Scientist: The target is a LUD domain-containing protein from Sphingobacteriales: MFAEQLTAVSGNFIYCENGIEFIENILQLAEKFNWRKIYCWEQELQNILSEYEFPFYKTDKDFELAEVGITLCEALIARNGSVMVSNQSAAGRRLSIFPHHHIVVARTGQLVMDLKDAFKLIKNKYGNQIPSMISTITGPSRTADIEKTLVLGAHGPKELFVFLIEDFS

The starting minibinder is: MRVPLPPEKLGDPNYLAIAVTEPLTDLEEAEKLFDYMASFHARAFEEAFGKRLIRLGLEAEISEDGKILRVTFYFEIKER

Predicted complex (target, then binder):
């Protein structure tokens, strides 16, 4: 259901059994689209990328030139093909909002059917330290074009790639 | 009571923003659904957390090409 709903809103779904498949797929995407300015600010993802010597920027140096942001998420919601993110991670909203290409990495346990189930995941993870902002993203989004204070830099539809990873050991 | 800047800028644990980004086809029709969207997300949150949400307001933003809508709902969190 999730893959079909994500595709219906012009998202891209990739299933990977492990970290090696994940790395192989992002290398193929980077070559296909000639990506060079790839950013990842979440330590868990940085460790995986570094283990396989995949090049990326771990700081915000030259971030206005970013082509790709790689982030985790809080949940995937199957009924709508939606991704839930929050402001509790280092990647936060900036990396999910600004670059033209967004790669979301999720584990199978983060795939839920409905919105209330996604909120239950947040409650289980954060307890009473509720994130101050929770965002549900359906389909590709050029959030830089949407910002109330307008930050220009978008030149076409934002592409969204959702990777569902079975086993990251 | 003051309606603050987005909660993530203020860090106030009694306030919550829920943002929804989705494709837009007709703004006038979408605006008719804002109250439903707010209630739908608020009820899902309230069921999961066992708390109440009091709606404070909303902001709606549209992409330059008119094809993407983002609505941010602002809530105050109350114990039930």
């Amino acid at each position: 259901m999730f893959a079909e709903q994500l595709t219906a809103v012009s998202g891209n779904f990739i299933y990977c059994e492990n970290g090696i498949e994940f790395i192989e797929n992002i290398l193929q995407l980077a070559e296909k689209f000639n990506w060079r300015k790839i950013y990842c600010w979440e330590q868990e993802l940085q460790n995986i990328l570094s283990e396989y010597e995949f090049p990326f920027y771990k700081t915000d140096k030259d971030f206005e030139l970013a082509e790709v942001g790689i982030t985790l998420c809080e949940a995937l919601i199957a009924r709508n093909g939606s991704v839930m993110v929050s402001n509790q991670s280092a990647a936060g909203r900036r990396l999910s909002i600004f670059p033209h290409h967004h790669i979301v990495v999720a584990r199978t346990g983060q795939l839920v059917m409905d919105l209330k189930d996604a909120f239950k995941l947040i409650k289980n993870k954060y307890g009473n330290q509720i994130p101050s902002m929770i965002s549900t993203i359906t389909g590709p989004s050029r959030t830089a074009d949407i910002e109330k204070t307008l930050v220009l830099g978008a030149h076409g539809p934002k592409e969204l790639f959702v990777f569902l990873i079975e086993d990251f050991s | 009571m003051r309606v603050p800047l987005p909660p993530e800028k203020l860090g106030d644990p009694n306030y919550l923003a829920i943002a929804v980004t989705e494709p837009l086809t007709d703004l006038e029709e979408a605006e008719k659904l804002f109250d439903y969207m707010a209630s739908f997300h608020a009820r899902a949150f309230e069921e999961a957390f066992g708390k109440r949400l009091i709606r404070l307001g909303l902001e709606a933003e549209i992409s330059e090409d008119g094809k993407i809508l983002r609505v941010t709902f602002y809530f105050e969190i109350k114990e039930r």

Colleague: All the structures and binding outcomes here come from computer prediction, not measurement.

Scientist: The first trial makes binder mutations A19G, F45Y and E47A. Ala19 pairs backbones with target Ile134 and Thr136, Phe45 rests against target Phe119 and Ile130, and Glu47 forms a salt bridge with target Lys116. Is binding diminished?

Colleague: Yes, greatly, by prediction, and no reliable complex emerges. Glycine may loosen the strand, tyrosine brings a hydroxyl to a greasy surface, and alanine cannot form the salt bridge. Their effects can't be separated.

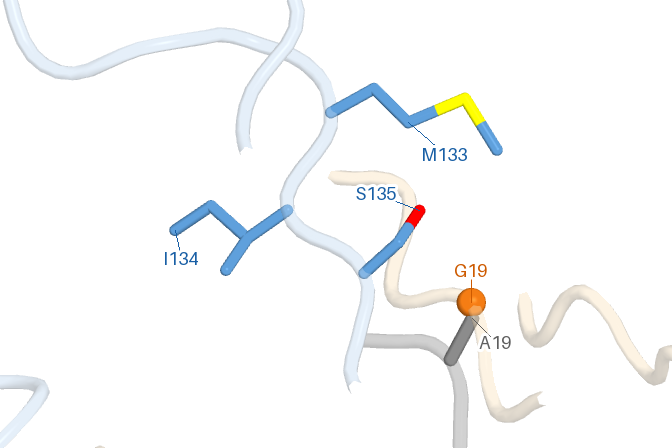
A19G is shown near target Met133, Ile134 and Ser135, with the old side chain gray, the new one orange and target residues blue. These views use one predicted model apiece and draw its polar contacts as dashes; only those that persist from model to model count as bonds in the text.

Scientist: Next are A17P and H41F. Ala17 hydrogen-bonds to the backbone of target Ser132 and Ile134 and touches Met133; His41 meets target Leu115. How does affinity change?

Colleague: It probably falls steeply, with no dependable placement for the binder. Proline lacks the amide hydrogen used in strand pairing, which makes it the likelier cause, though H41F may contribute.

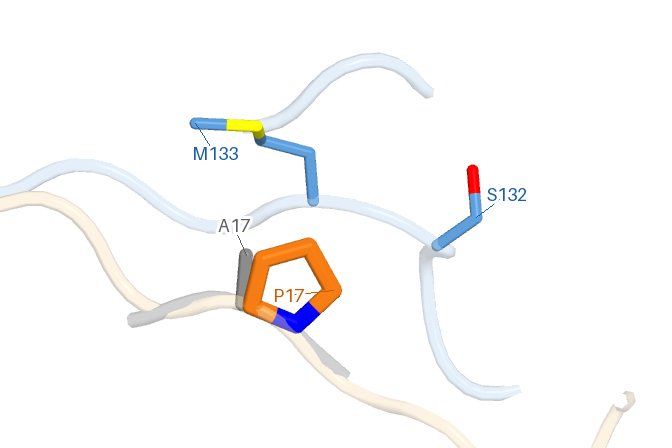
A17P is shown with target Ser132 and Met133.

Scientist: Take L16Q, A44Q, S63K and E64P. Leu16 touches target Ile134, and Ala44 sits against target Leu115, Lys116 and Phe119. Ser63 and Glu64 graze target Ile146 and Asp145, respectively. Does the binder attach better?

Colleague: No, it is predicted to attach far less well, and its position becomes uncertain. Both glutamines put polar groups at largely hydrophobic contacts, a plausible cost.

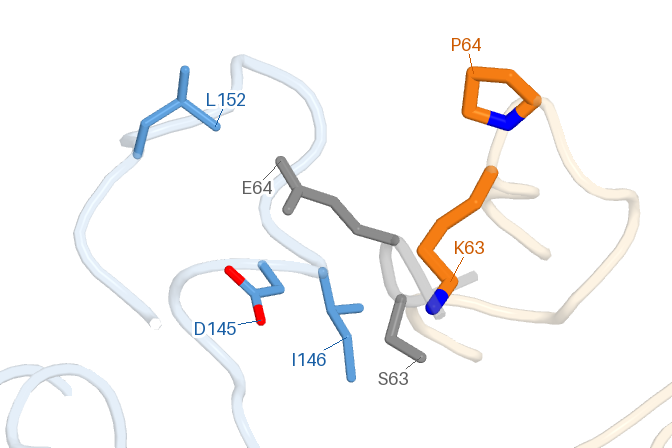
E64P and S63K are overlaid on the earlier pose near target Asp145, Ile146 and Leu152.

Scientist: How would you classify E22H with A44V? Glu22 brushes target Thr138, and Ala44 lies against the target helix bearing Leu115.

Colleague: Affinity-reducing, in the prediction. Both new residues keep the same neighbors, but the binder shifts. Its Thr21 gains contacts, while Glu47 loses its salt bridge and Ala48 loses its packing against target Phe119 and Lys120. Branched valine may wedge the helices apart.

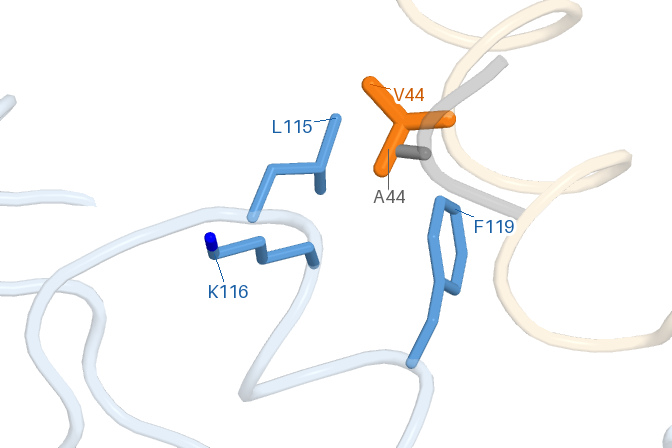
A44V is shown against target Leu115, Lys116 and Phe119.

Scientist: Now A48K and F49E. Ala48 touches target Phe119, Lys120 and Lys123; Phe49 nestles among target Phe119, Ile122, Lys123 and Ile130. Is binding weakened?

Colleague: Yes, predicted binding drops sharply, without a credible docked structure. Glutamate likely suits that hydrophobic patch poorly, and the new lysine may repel the target's lysines.

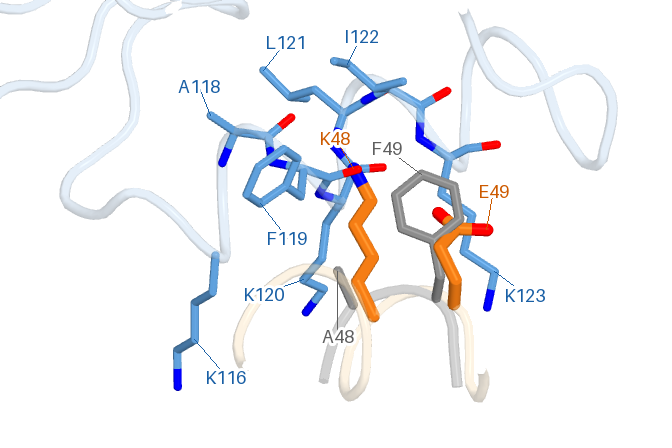
F49E and A48K are overlaid on the earlier pose beside target Phe119, Lys120, Ile122 and Lys123.

Scientist: What do A17Y, A19E and I68W do to affinity? The alanines pair with the target strand, touching its Met133 and Ser135, while Ile68 skims target Pro140 and Ser141.

Colleague: They probably leave it about unchanged. Strand pairing survives, Glu19 reaches target Arg93 and Ser135, and Trp68 covers the target loop from Gly139 to Arg142. The binder shifts, and the added contacts bring no clear gain, so the starting design remains the current lead.

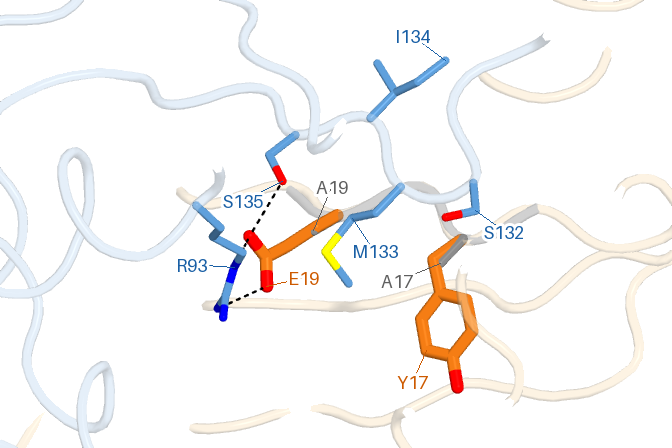
A19E and A17Y are shown with target Arg93, Met133 and Ser135.

Scientist: Consider R70H and T72D. Arg70 lies near target Arg93, also positive, and Thr72 only grazes target Met133. Does the binder hold on better?

Colleague: Yes, it is predicted to attach better, and this becomes the current lead. The binder repositions, His70 makes no persistent contact, and Asp72 forms a salt bridge with target Arg93. Trading repulsion for attraction likely helps, though neither mutation is tested alone.

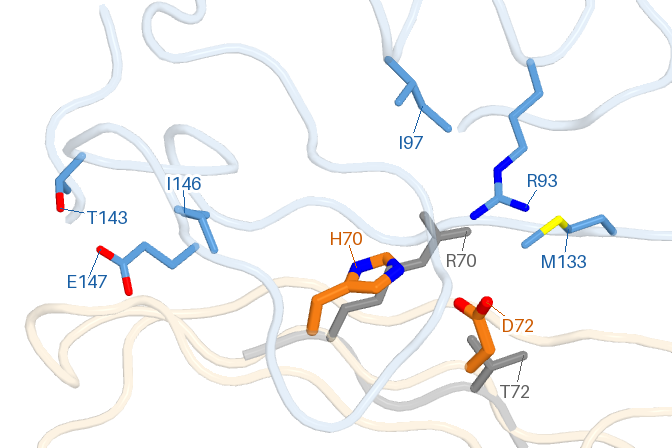
R70H and T72D are shown near target Arg93, Ile97 and Met133.

Scientist: On that background, classify A17M, S63I and I77Y. Ala17 touches target Met133, Ser63 has no lasting contact, and Ile77 brushes target Ile130.

Colleague: Strongly affinity-reducing, as modelled, with no trustworthy complex. The cause is unclear. Tyrosine fitted at position 17, so methionine's size alone is a poor explanation.

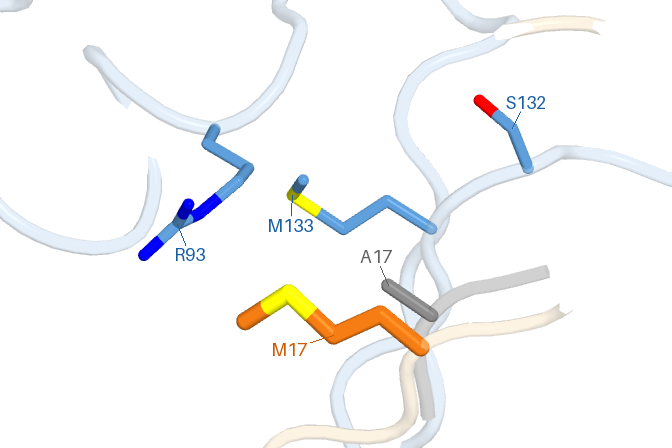
A17M is shown with target Arg93, Ser132 and Met133.

Scientist: Next come R2N, A17I, F40R and E64P. Arg2 touches target Val151, Ala17 target Met133, and Phe40 target Leu115. Glu64 skims target Asp145 and Glu147. Is binding diminished?

Colleague: No, it is predicted to be enhanced, and all four join the current lead. Asn2 lets go, Ile17 keeps the strand contacts, Arg40 still touches Leu115 while hydrogen-bonding to target Asn80, and Pro64 meets target Ile146. The new hydrogen bond and the removal of an acid near target acids could both help. E64P also appeared in the third trial, so its companions evidently matter.

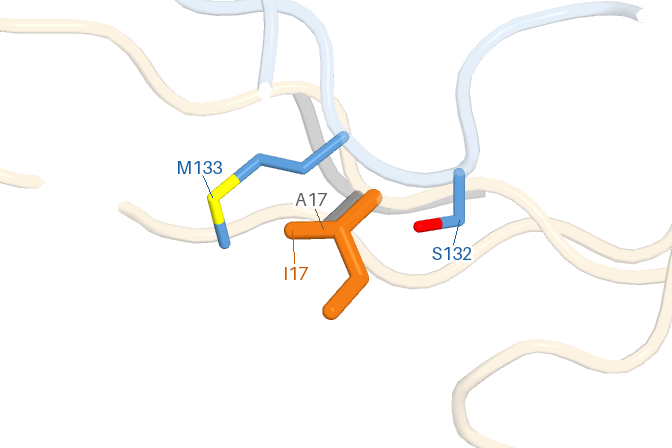
A17I is shown with target Ser132 and Met133.

Scientist: How about A44P, F45E and H70F? Ala44 and Phe45 both contact target Phe119, and His70 now rests on target Ser141. Where does affinity go?

Colleague: Probably far down; the prediction finds no convincing arrangement. Proline tends to disrupt a helix, and glutamate puts charge against a hydrophobic surface. Either could mask whatever H70F does.

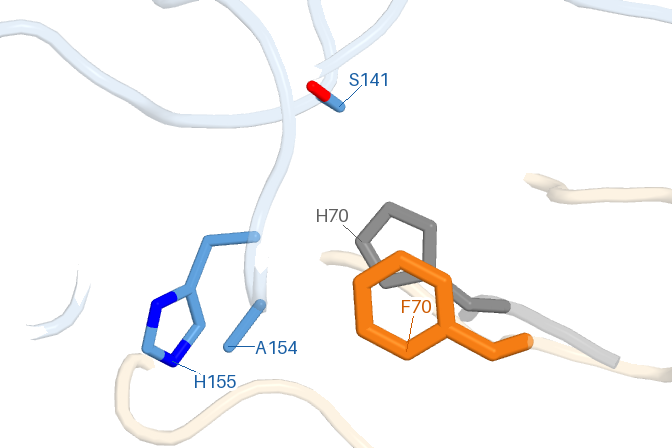
H70F is overlaid on the earlier pose near target Ser141, Ala154 and His155.

Scientist: Then G11M, A19L, A44V and K67E. Gly11 has no regular partner, Ala19 touches target Ser135, Ala44 faces the target helix, and Lys67 meets target Thr143. Is attachment any better?

Colleague: No, it is expected to be much poorer, and the binding mode is unresolved. Valine at 44 again accompanies a loss, consistent with crowding, but the other mutations could share responsibility.

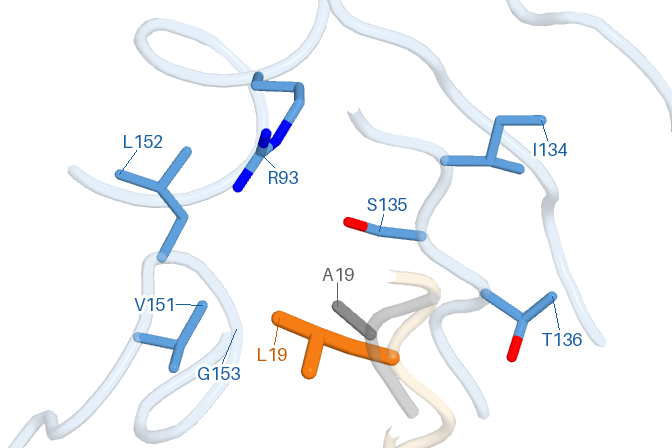
A19L is shown with target Arg93, Ile134, Ser135 and Thr136.

Scientist: Classify L16P, P23D, E47F and D65Y. Leu16 touches target Ile134, Pro23 target Val9 and Thr138. Glu47 pairs with target Lys116, and Asp65 hydrogen-bonds to target Thr143.

Colleague: Heavily affinity-reducing, by prediction. The binder moves, Pro16 merely grazes target Arg79, and the other new residues lose steady contact. Binder Thr21 also loses its backbone pairing with target Thr138. Proline may distort the strand while the other changes remove supporting contacts.

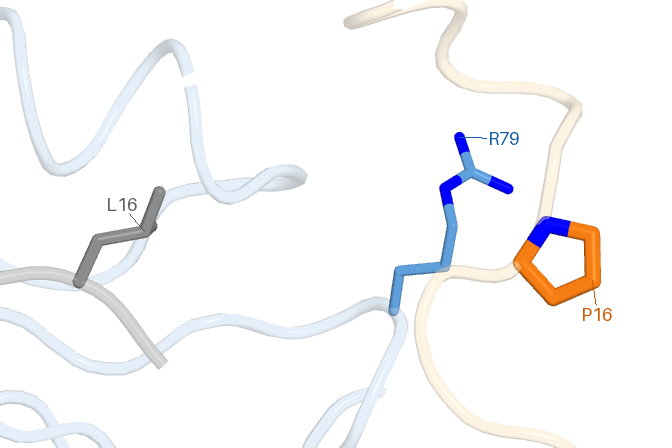
L16P is shown near target Arg79, with the old binder overlaid on the new pose.

Scientist: Next are A19F, A44W and D65G. The alanines face target Ser135 and the Leu115 helix, respectively; Asp65 touches target Thr143 and Ile146. Does binding suffer?

Colleague: Yes, it is predicted to weaken. Phe19 adds contacts with target Arg93, Ile97 and Met133, and Trp44 keeps its neighbors, but Gly65 disengages. Binder His41 gains packing, yet Arg40's hydrogen bond, Glu47's salt bridge and Ala48's contact with target Lys120 disappear. Bulk at 44 again seems to unsettle the helix contacts.

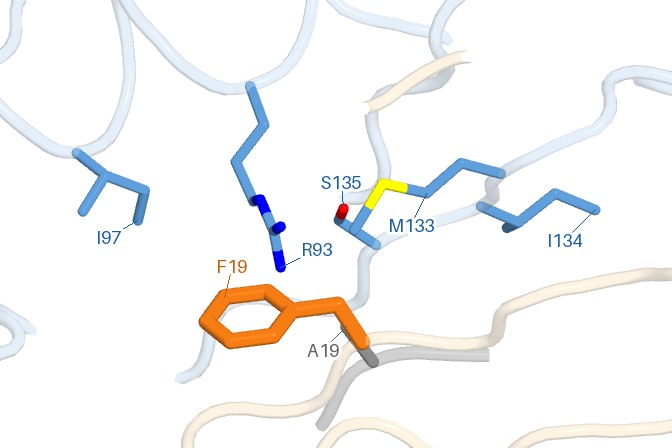
A19F is shown with target Arg93, Ile97, Met133 and Ser135.

Scientist: How do I17V, I18W and K51E affect affinity? Ile17 pairs with the target strand, Ile18 brushes target Phe119 and Ile134, and Lys51 lies against target Ile130.

Colleague: They probably lower it greatly, leaving no reliable complex. Valine is a modest change, so I suspect tryptophan crowding the interface, or the charge reversal at 51.

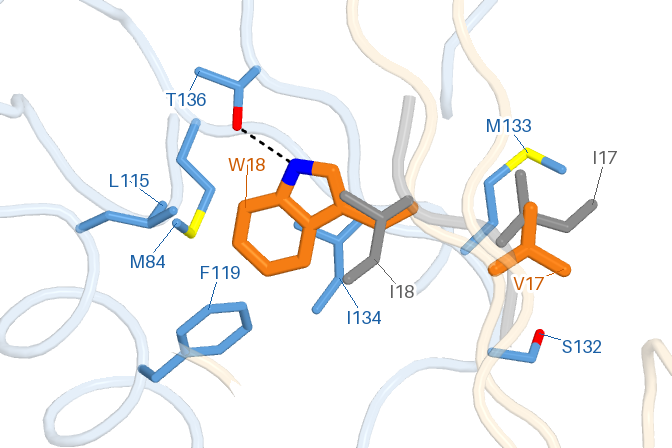
I17V and I18W are shown near target Phe119, Met133 and Ile134.

Scientist: Now M1N, T25Y and L58Y, at positions with no sustained target contact. Does the binder attach better?

Colleague: Yes, better in the prediction, and all three enter the current lead. Tyr25 lightly touches target Ala8 and Val9, Asn1 and Tyr58 remain unengaged, and binder His41 gains packing against target Thr136. These small contact changes don't clearly explain the gain.

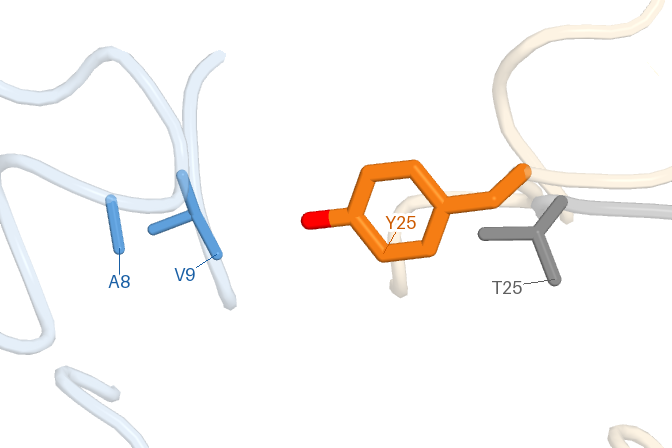
T25Y is shown with target Ala8 and Val9.

Scientist: Where would you class E22L, F45S and I68L? Glu22 grazes target Thr138, Phe45 contacts target Phe119 and Ile130, and Ile68 lies along target Ser141, Arg142 and Thr143.

Colleague: As strongly affinity-reducing, by prediction. Leu22 changes little, Ser45 loses Ile130, and Leu68 only skims the target loop. Despite gains elsewhere, binder Arg40 loses target Asn80 and Leu115. Serine likely leaves phenylalanine's space underfilled, and the weaker loop contact may add to the cost.

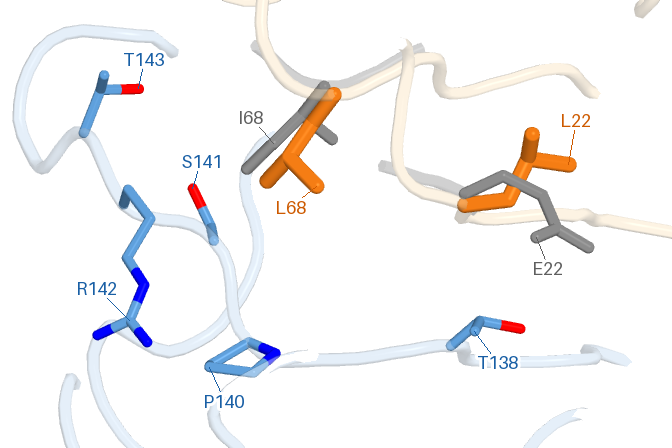
I68L and E22L are shown with target Thr138, Pro140, Ser141, Arg142 and Thr143.

Scientist: Take A19E, A48M and D72E. Ala19 touches target Ser135, Ala48 target Phe119 and Lys120, and Asp72 pairs with target Arg93. Is binding diminished?

Colleague: No, it is predicted to stay about the same, so the current lead stands. Both glutamates form salt bridges with Arg93, Glu19 hydrogen-bonds to Ser135, and Met48 also reaches target Lys116. A second acid may be redundant, although Glu19 brought no clear gain in the earlier combination either.

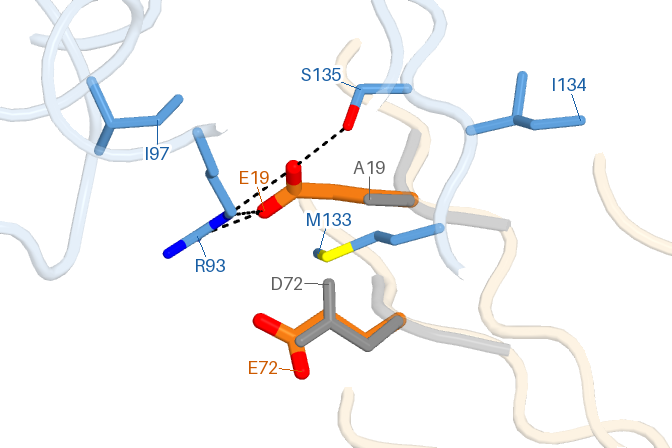
A19E and D72E are shown with target Arg93, Met133 and Ser135.

Scientist: Which design is best overall?

Colleague: The one carrying M1N, R2N, A17I, T25Y, F40R, L58Y, E64P, R70H and T72D. It is predicted to bind far better than the start, with a confidently modelled interface: NNVPLPPEKLGDPNYLIIAVTEPLYDLEEAEKLFDYMASRHARAFEEAFGKRLIRLGYEAEISPDGKILHVDFYFEIKER

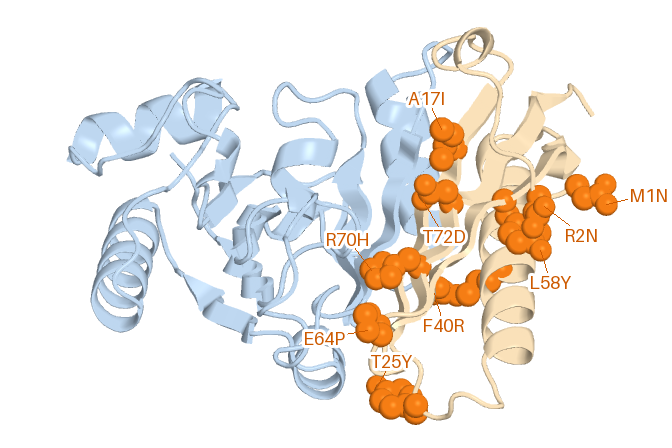
The final complex shows the target in pale blue, the binder in pale orange and side chains differing from the start as orange spheres.

Scientist: What does this target want from a binder?

Colleague: The predictions favor a strand whose residues 17, 19 and 21 pair backbones with the target from Ser132 to Thr138. Keep proline out of positions 16 and 17. Isoleucine works at 17, and alanine suffices at 19, where glutamate is tolerated.

They also favor a helix seated against target Leu115, Phe119 and Ile130, with small alanine at 44 and phenylalanine at 45 and 49. Every variant replacing one of these fared worse, though always alongside other mutations. Position 48 accepts alanine or methionine.

Around that core, they favor Glu47 for target Lys116, Arg40 for target Asn80, and an acid at 72 for target Arg93, without a competing positive charge at 70. Binder Pro64, Asp65 and Ile68 hold the target loop from Ser141 to Ile146. Avoid crowding the helix or putting charge into its hydrophobic contacts, and don't assume that extra contacts mean stronger predicted binding.